The target is a flavodoxin-like domain-containing protein from Eubacteriales.

Target sequence: MKYAMFCSSATGNTGMLGQVIEELLAGETKVENPEEADLVCVGFWTDQGGADESSRKLLKTLHNRKIFLFGTAGFGDSQTYFDGVLDAVEDNLNDSNDVIGRFMCQGKMPQAIRDRYNKLKEEVPNQGAHYDLMISNFDKALTHPDQEDLVRLKAVFKEAAAKL

Starting binder sequence: GKLRFTREEKEKLSEELLKKAKEEGVKDAKRVNFIFLAPNLILAEFFDDDDEVLAVAVLDENGTIQGFEPVKR

A model of the two together, with the target as the first chain:
Amino acid sequence: MKYAMFCSSATGNTGMLGQVIEELLAGETKVENPEEADLVCVGFWTDQGGADESSRKLLKTLHNRKIFLFGTAGFGDSQTYFDGVLDAVEDNLNDSNDVIGRFMCQGKMPQAIRDRYNKLKEEVPNQGAHYDLMISNFDKALTHPDQEDLVRLKAVFKEAAAKL
Amino acid sequence: GKLRFTREEKEKLSEELLKKAKEEGVKDAKRVNFIFLAPNLILAEFFDDDDEVLAVAVLDENGTIQGFEPVKR
């Protein structure tokens, strides 16, 4: 089997997930051109409730491919939220493609984000409770992707790969 | 789980919010970032060209402004 891997990550979070997938594909042949691949793996980070621009552009070019989607979000930690993001990401794909599996988890954010939230907490005091919630979310995401995320990713990917 | 707003809806809402910010005296706001805190609670951050936040608004599930707060200097 031939596979292509495309990771887009501002913090390396999706690269961590991509590395785990490549370890599971160690006996397979990696190719650079998605048109040569039996499986195209696409890793995105969440931008405004959907995929980052680089990932969106790539997804729009894919035709007649089996696809595994994976990604991270800095804000949000529920499967309901992740499913909504994944649905929005899939909207970039035309109907000729077959998404055989998909996965998301939390991803750590840069410290500058926390520093900004702390500053805004003082500068917009009526929104202080909301910025406290966002700081709490930042702290929860700091250890992610974690070992439990990687175990879940492996299980989801193995189930998807069984469809090939 | 579908997201509350499509990309197109967010772009249109952002244009409407930026007009509202000008009416509220926040003239230098250029783009809006949305944070979905809960199903009926959305925070909108108004950025200038230098990526500084100039104001914050609270929106309901329909995108209607429930509160608007300029950043204190």
């Amino acid at each position: 089997m031939k596979y292509a891997m495309f990771c887009s990550s501002a913090t390396g979070n999706t690269g961590m997930l991509g590395q785990v997938i490549e370890e599971l594909l160690a006996g397979e042949t990696k190719v650079e051109n998605p048109e040569e691949a039996d499986l195209v793996c696409v890793g995105f980070w969440t931008d405004q409730g959907g995929a980052d621009e680089s990932s969106r552009k790539l997804l729009k070019t894919l035709h007649n491919r089996k696809i595994f989607l994976f990604g991270t979000a800095g804000f949000g930690d529920s499967q309901t939220y992740f499913d909504g993001v994944l649905d929005a990401v899939e909207d970039n794909l035309n109907d000729s493609n077959d998404v055989i599996g998909r996965f998301m988890c939390q991803g750590k954010m840069p410290q500058a984000i926390r520093d900004r939230y702390n500053k805004l907490k003082e500068e917009v005091p009526n929104q202080g409770a909301h910025y406290d919630l966002m700081i709490s979310n930042f702290d929860k995401a700091l250890t992610h992707p974690d070992q439990e995320d990687l175990v879940r990713l492996k299980a989801v990917f193995k189930e998807a790969a069984a469809k090939l | 789980g579908k997201l509350r707003f499509t990309r197109e809806e967010k772009e249109k809402l952002s244009e409407e919010l930026l007009k509202k910010a000008k009416e509220e005296g926040v003239k230098d706001a250029k783009r809006v970032n949305f944070i979905f805190l809960a199903p009926n609670l959305i925070l909108a951050e108004f950025f200038d060209d230098d990526d500084e936040v100039l104001a914050v608004a609270v929106l309901d599930e329909n995108g209607t402004i429930q509160g608007f707060e300029p950043v204190k200097r």

All structures and binding effects here are computed predictions, not experimental measurements.

Problem 1. After the binder mutation L43R, does predicted binding go down?

Solution. Yes, it goes down. On the binder's second strand, L43 rests against target H130, Y131 and M134. Arginine keeps Y131 and M134 but loses H130, and the salt bridge from binder E52 to target K119 disappears. Despite new contacts elsewhere, a charged group probably suits this largely nonpolar patch less well. The starting design remains the current lead.

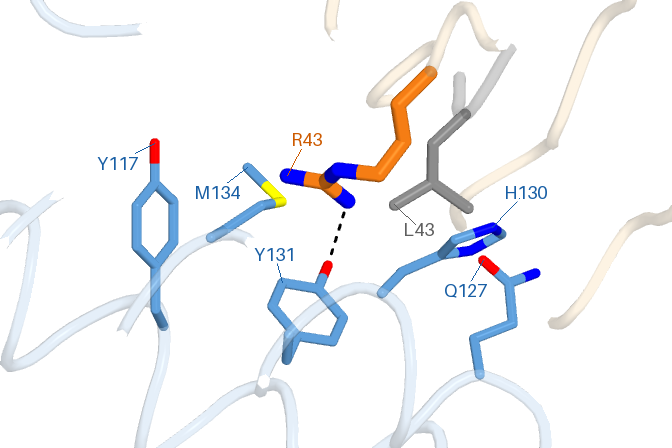
L43R near target H130, Y131 and M134, with the old side chain gray, the new one orange and target residues blue. In every panel, a dashed line is a polar contact in that particular model; the text follows the consensus of the predictions, so the two can differ.

Problem 2. Tell me whether E69L affects how the binder binds the target.

Solution. It seems to: predicted binding weakens sharply. E69, on the binder's fourth strand, lies against target V124 and N126 and hydrogen bonds to the N126 backbone. Leucine's side chain cannot make that bond, a possible cause, but the variant cannot be placed reliably on the target. E69 stays.

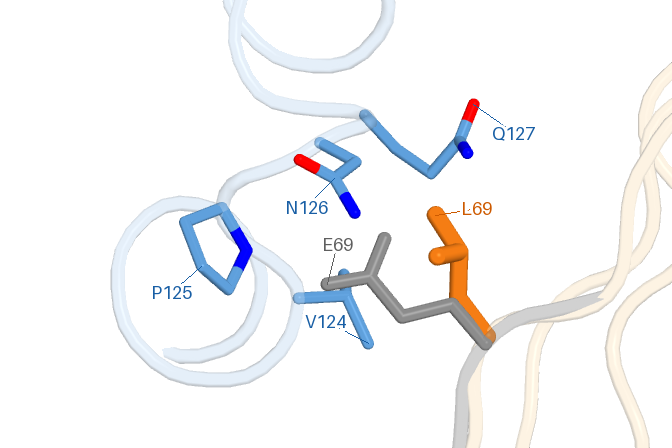
E69L overlaid on the earlier design's pose, beside target V124, P125, N126 and Q127.

Problem 3. Does V53A make this a better binder?

Solution. No, it is predicted to be a worse one. Binder loop residue V53 sits against target L120, which alanine only grazes. Binder L43 also loses target Y131, although binder E69 gains a hydrogen bond to the target's Q127 backbone. Alanine is probably too short to cover L120, and valine is kept.

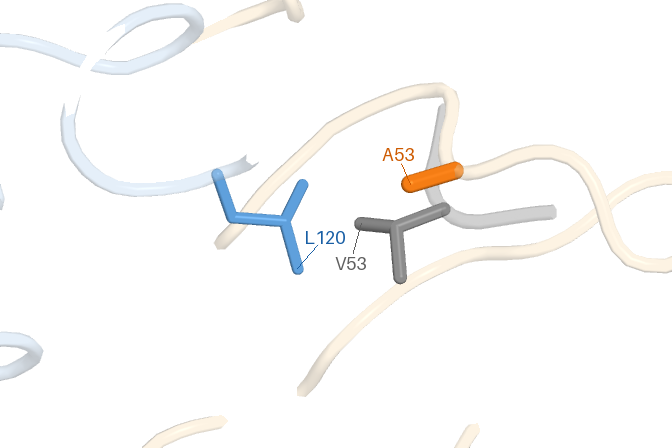
V53A beside target L120.

Problem 4. What happens to binding if we go with N33S?

Solution. Nothing really; the prediction is roughly unchanged. N33, on the binder's first strand, hydrogen bonds to target Q48, while the shorter serine hardly reaches it. Binder E52 also loses its salt bridge to target K119. Neither interaction appears decisive in this design, and the current lead stands.

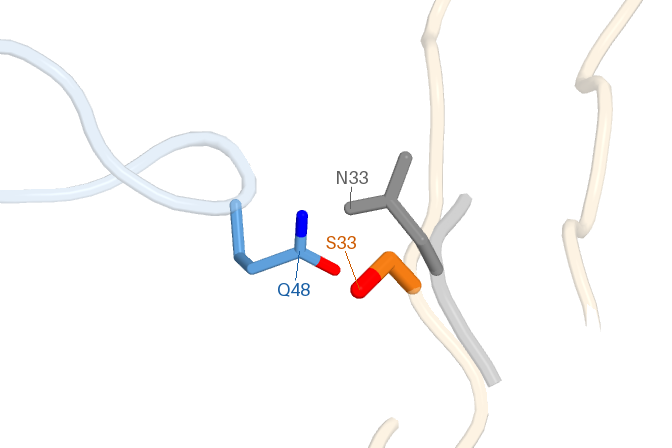
N33S beside target Q48.

Problem 5. Is binding expected to drop after L41F?

Solution. Yes, a drop is predicted. Leucine and phenylalanine both lean on target H130 from the binder's second strand, and binder R4 gains contact with target D87. The ring may be an awkward fit, but the contacts do not explain the loss. The mutation is dropped.

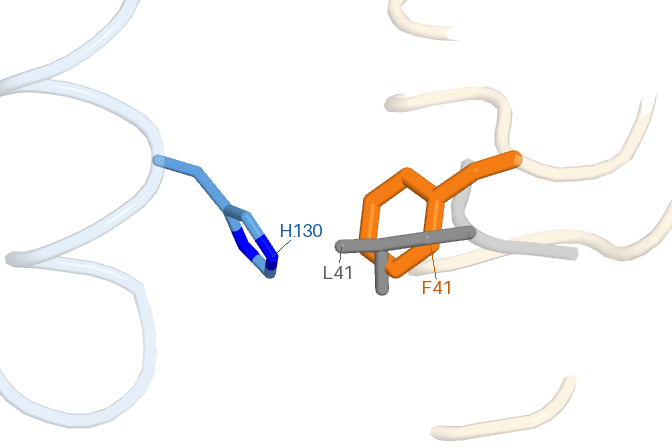
L41F beside target H130.

Problem 6. Tell me whether N33Y has an effect on binding.

Solution. It seems to: predicted binding improves greatly. Where asparagine hydrogen bonds to target Q48, tyrosine lies against Q48 and hydrogen bonds to target D47. Its ring and hydroxyl plausibly give this target loop both a broad surface and a polar partner, a combination that asparagine and serine are too small to offer.

Elsewhere, the backbone of binder F36 gains a hydrogen bond to target Y81, and binder E69 gains one to the target's Q127 backbone, while binder V71 loses target V124. The N33Y design becomes the current lead.

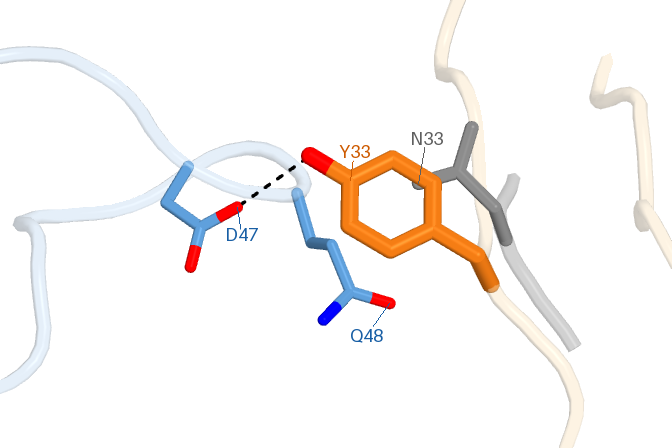
N33Y beside target D47 and Q48.

Problem 7. Does R4K make the current lead a better binder?

Solution. No, a worse one, by prediction. In the current lead, binder loop residue R4 touches target A88 and forms a salt bridge with target D91. Lysine keeps the charge but finds no lasting partner. The bond from binder F36 to target Y81 also goes, though binder V58 now meets target H130. Arginine's reach and broad tip seem to matter beyond charge, so R4 stays.

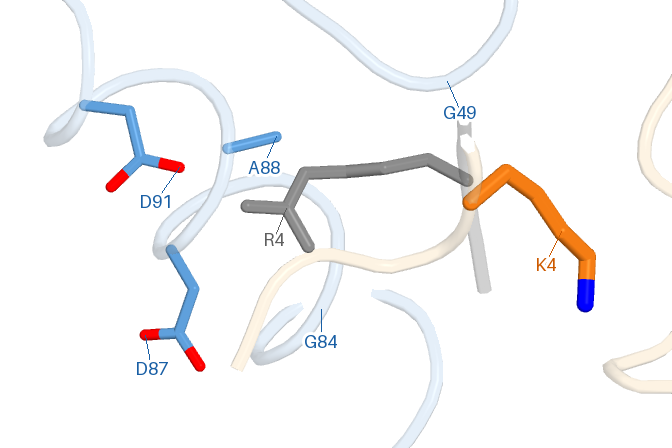
R4K near target G49, G84, D87, A88 and D91.

Problem 8. What happens to binding if we combine Y33S and V71W?

Solution. Predicted binding gets much weaker. In the current lead, binder Y33 engages target D47 and Q48, and binder loop residue V71 rests on target E123. The variant has no dependable bound arrangement to compare. Rounds 4 and 6 suggest that giving up tyrosine is costly, but the bulky tryptophan's share cannot be separated. Neither mutation is kept.

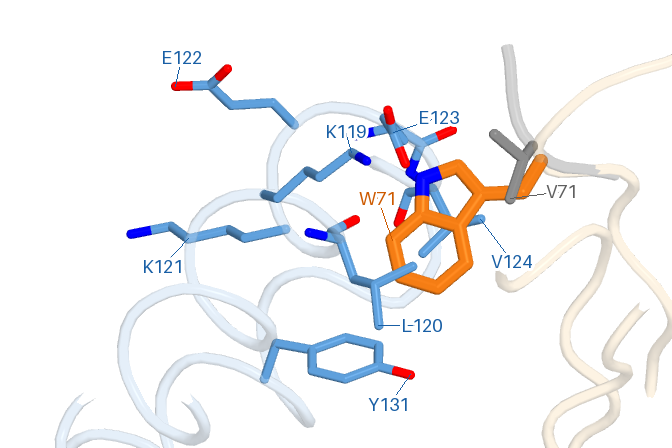
V71W overlaid on the earlier design's pose, near target K119 through V124 and Y131.

Problem 9. After F47Y, does predicted binding go down?

Solution. Yes, it does. F47, on the binder's second strand, only brushes target R116. Tyrosine gains a hydrogen bond to that arginine, but the backbone bond from binder F36 to target Y81 is lost. The new bond may not repay that loss or the cost of displacing water from polar groups. The current lead is unchanged.

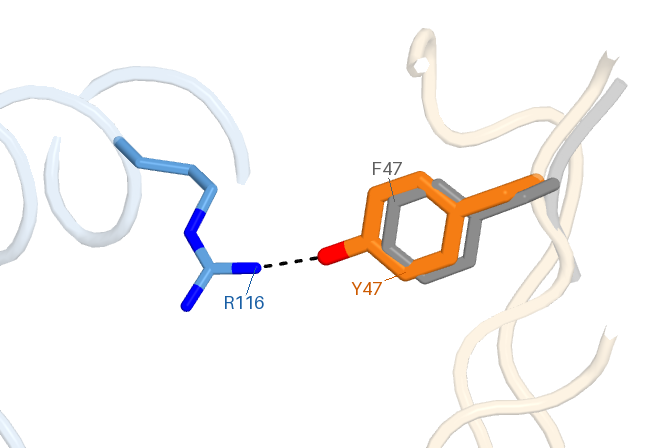
F47Y beside target R116.

Problem 10. Tell me whether L41V together with P70K affects binding.

Solution. It seems to: modelled binding improves. Valine preserves leucine's contact with target H130, and binder V58 now reaches H130 too. On the binder's fourth strand, lysine only skims target E123 and V124, as proline does. A smaller residue 41 might let H130 settle closer, or lysine might complement the acidic E123, but neither mutation is tested alone. Both enter the current lead.

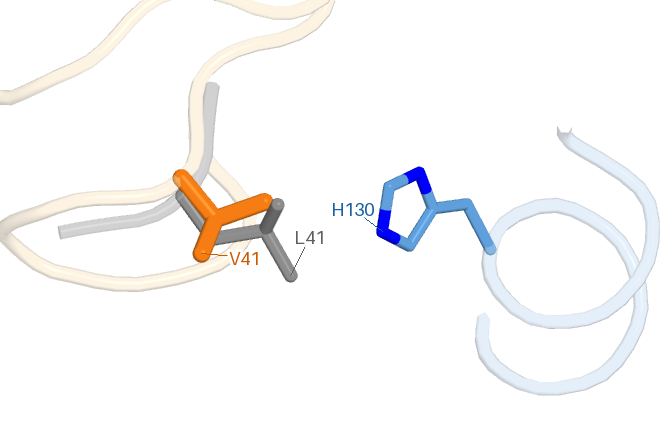
L41V beside target H130.

Problem 11. Does S14A give us a better binder?

Solution. No, the prediction is for a worse one. Position 14 lies in the binder's first helix, where neither serine nor alanine holds a contact with the target. Binder F36 again loses its backbone bond to target Y81, which suggests an indirect effect on how the binder sits. S14 is retained.

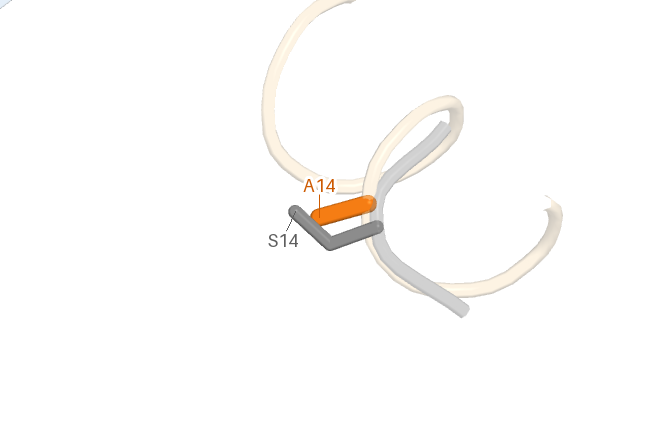
S14A, with no target residue close enough to be drawn.

Problem 12. What happens to binding with F47L?

Solution. It is predicted to improve. Leucine, like phenylalanine, makes only glancing contact with target R116, so the contacts leave the gain unexplained. Taken with F47Y, the result suggests that a smaller nonpolar side chain suits this strand position better than an aromatic ring. F47L joins the current lead.

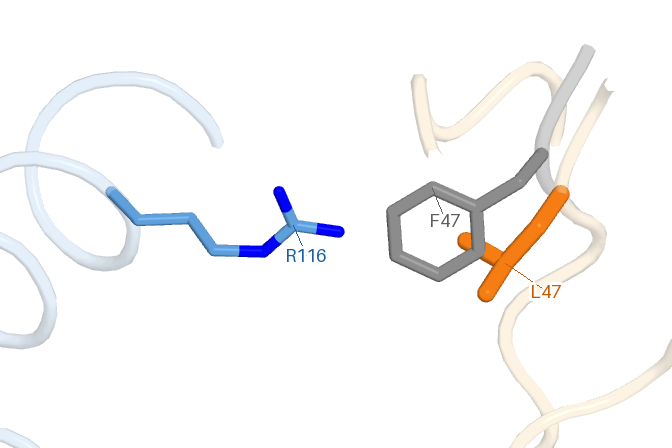
F47L beside target R116.

Problem 13. Does predicted binding fall after F34D?

Solution. Yes, it falls steeply. On the binder's first strand, F34 hydrogen bonds to target Q48 through its backbone, and aspartate does the same. The interface contacts therefore offer no explanation. Replacing a large hydrophobic ring with a charged residue that is poorly suited to strands may unsettle the binder's own fold. F34 stays.

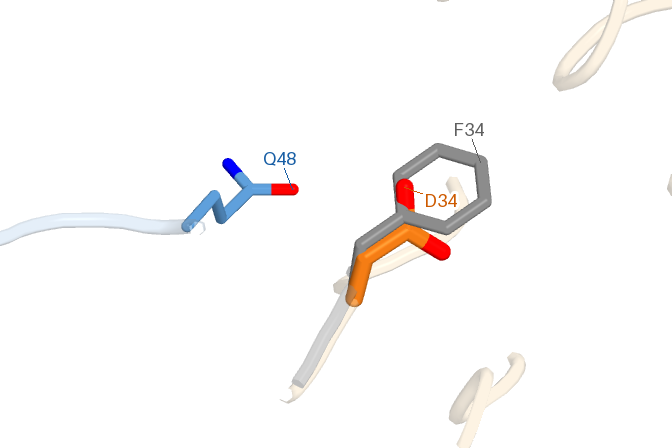
F34D beside target Q48.

Problem 14. Tell me whether the pair R4W and Y33R affects binding.

Solution. It doesn't appear to: predicted binding stays about level. In the current lead, binder R4 lies along target G49, G84, V85 and A88 and hydrogen bonds to the backbones of those glycines. Tryptophan gives up the bonds and A88 but covers target G49, Y81, G84 and V85.

At binder position 33, arginine loses tyrosine's hold on target D47 and Q48 and brings a positive charge near target R116. A gain at one site could be masking a loss at the other, but this round cannot show that. Neither mutation is adopted.

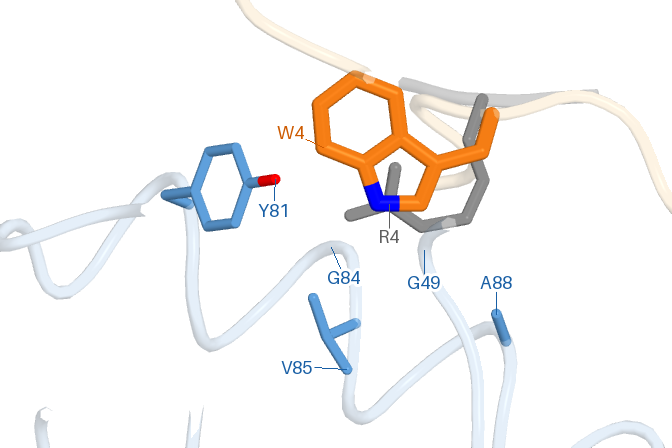
R4W near target G49, Y81, G84, V85 and A88.

Problem 15. Does E45I make this a better binder?

Solution. No, a far worse one in the prediction. From the binder's second strand, E45 hydrogen bonds to target Y131, and in the starting design it also pairs with target R116. Isoleucine offers neither a side-chain acceptor nor a negative charge. That is a likely cause, although the variant's position on the target is too uncertain to read contacts from. E45 is kept.

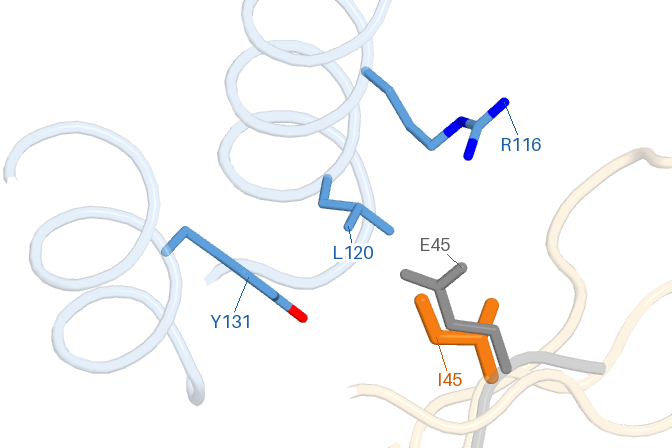
E45I near target R116, L120 and Y131.

Problem 16. What happens to binding if we go with L47R and E52R?

Solution. It is predicted to get much weaker. At binder position 47, a light touch on target R116 becomes a close approach of positive charges. Binder loop residue 52 loses its salt bridge to target K119 and merely grazes R116.

Binder D51 gains a salt bridge to R116, but the links from binder E69 to target Q127's side chain and from binder R73 to target E123 break. Repulsion from this basic stretch of target helix is a reasonable inference, without singling out either mutation. Both are discarded.

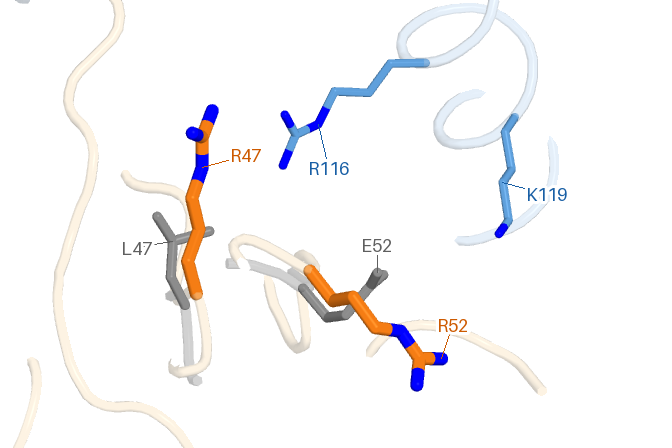
L47R and E52R near target R116 and K119.

Problem 17. When E69L is made in the current lead, does predicted binding go down?

Solution. Yes, by a wide margin. Binder E69 now rests on target V124 and N126 and hydrogen bonds to the N126 and Q127 backbones and the Q127 side chain. As in round 2, leucine yields no trustworthy placement, suggesting that gains elsewhere cannot replace this polar anchor. E69 stays.

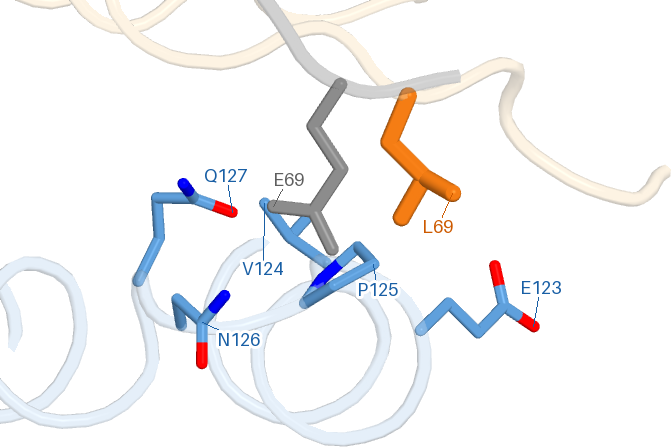
E69L overlaid on the earlier design's pose, beside target E123 through Q127.

Problem 18. Tell me whether E69W changes binding.

Solution. It seems to: predicted binding weakens, though less than with leucine. Tryptophan lies against target P125, N126 and Q127 without glutamate's hydrogen bonds, and binder V56 loses contact with Q127. The broad ring probably recovers part of what those bonds supply. Glutamate is retained.

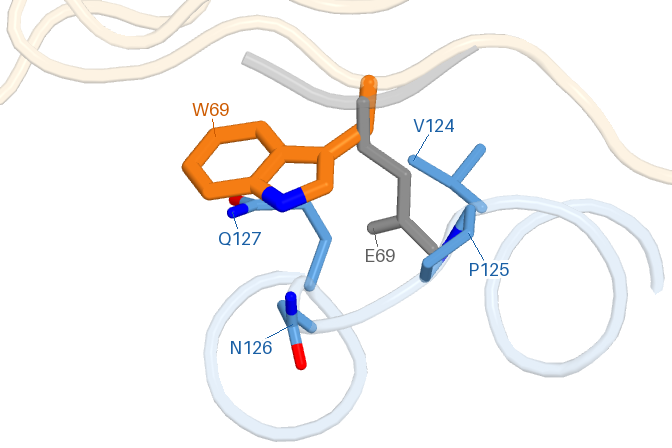
E69W beside target V124, P125, N126 and Q127.

The best design overall comes from round 12 and carries N33Y, L41V, F47L and P70K. It is predicted to bind far better than the starting design, with a confidently modelled interface.

Final binder sequence: GKLRFTREEKEKLSEELLKKAKEEGVKDAKRVYFIFLAPNVILAEFLDDDDEVLAVAVLDENGTIQGFEKVKR

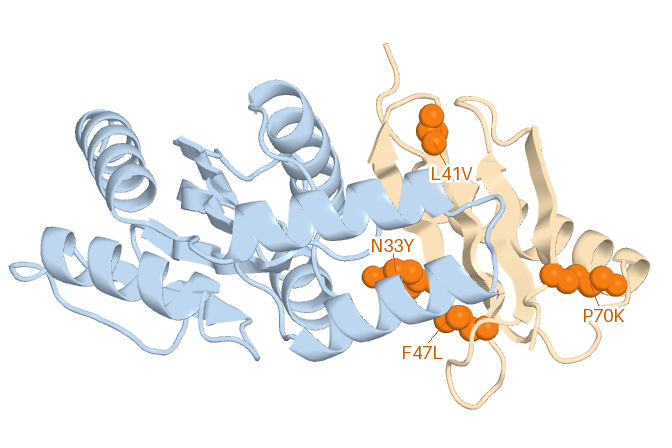
The whole final complex, with the target pale blue, the binder pale orange and side chains that differ from the start as orange spheres.

The predictions favor a binder that holds the target's loops with well-placed polar groups. Tyrosine at binder position 33 suits target D47 and Q48, and glutamate at 69 suits target N126 and Q127. Arginine at 4 does better than lysine beside the target helix bearing G84 and A88. The backbone bond from binder F36 to target Y81 also seems worth preserving, since its loss accompanies several weaker predictions.

Between those loops, the predictions favor moderately sized nonpolar side chains: binder L43 against target H130 and Y131, V53 against target L120, and leucine at 47. Binder I35 and L37 cover target M134 but are untested, and V41 is supported only together with K70. Glutamate is favored at 45, facing target Y131, and the best design keeps another at 52, facing target K119.

The same predictions argue against adding positive charges at binder positions 47 and 52 together, putting arginine at 43, or replacing E45 or E69 with hydrophobic residues. They also favor keeping F34 over aspartate and S14 over alanine, even though neither side chain has a steady contact with the target.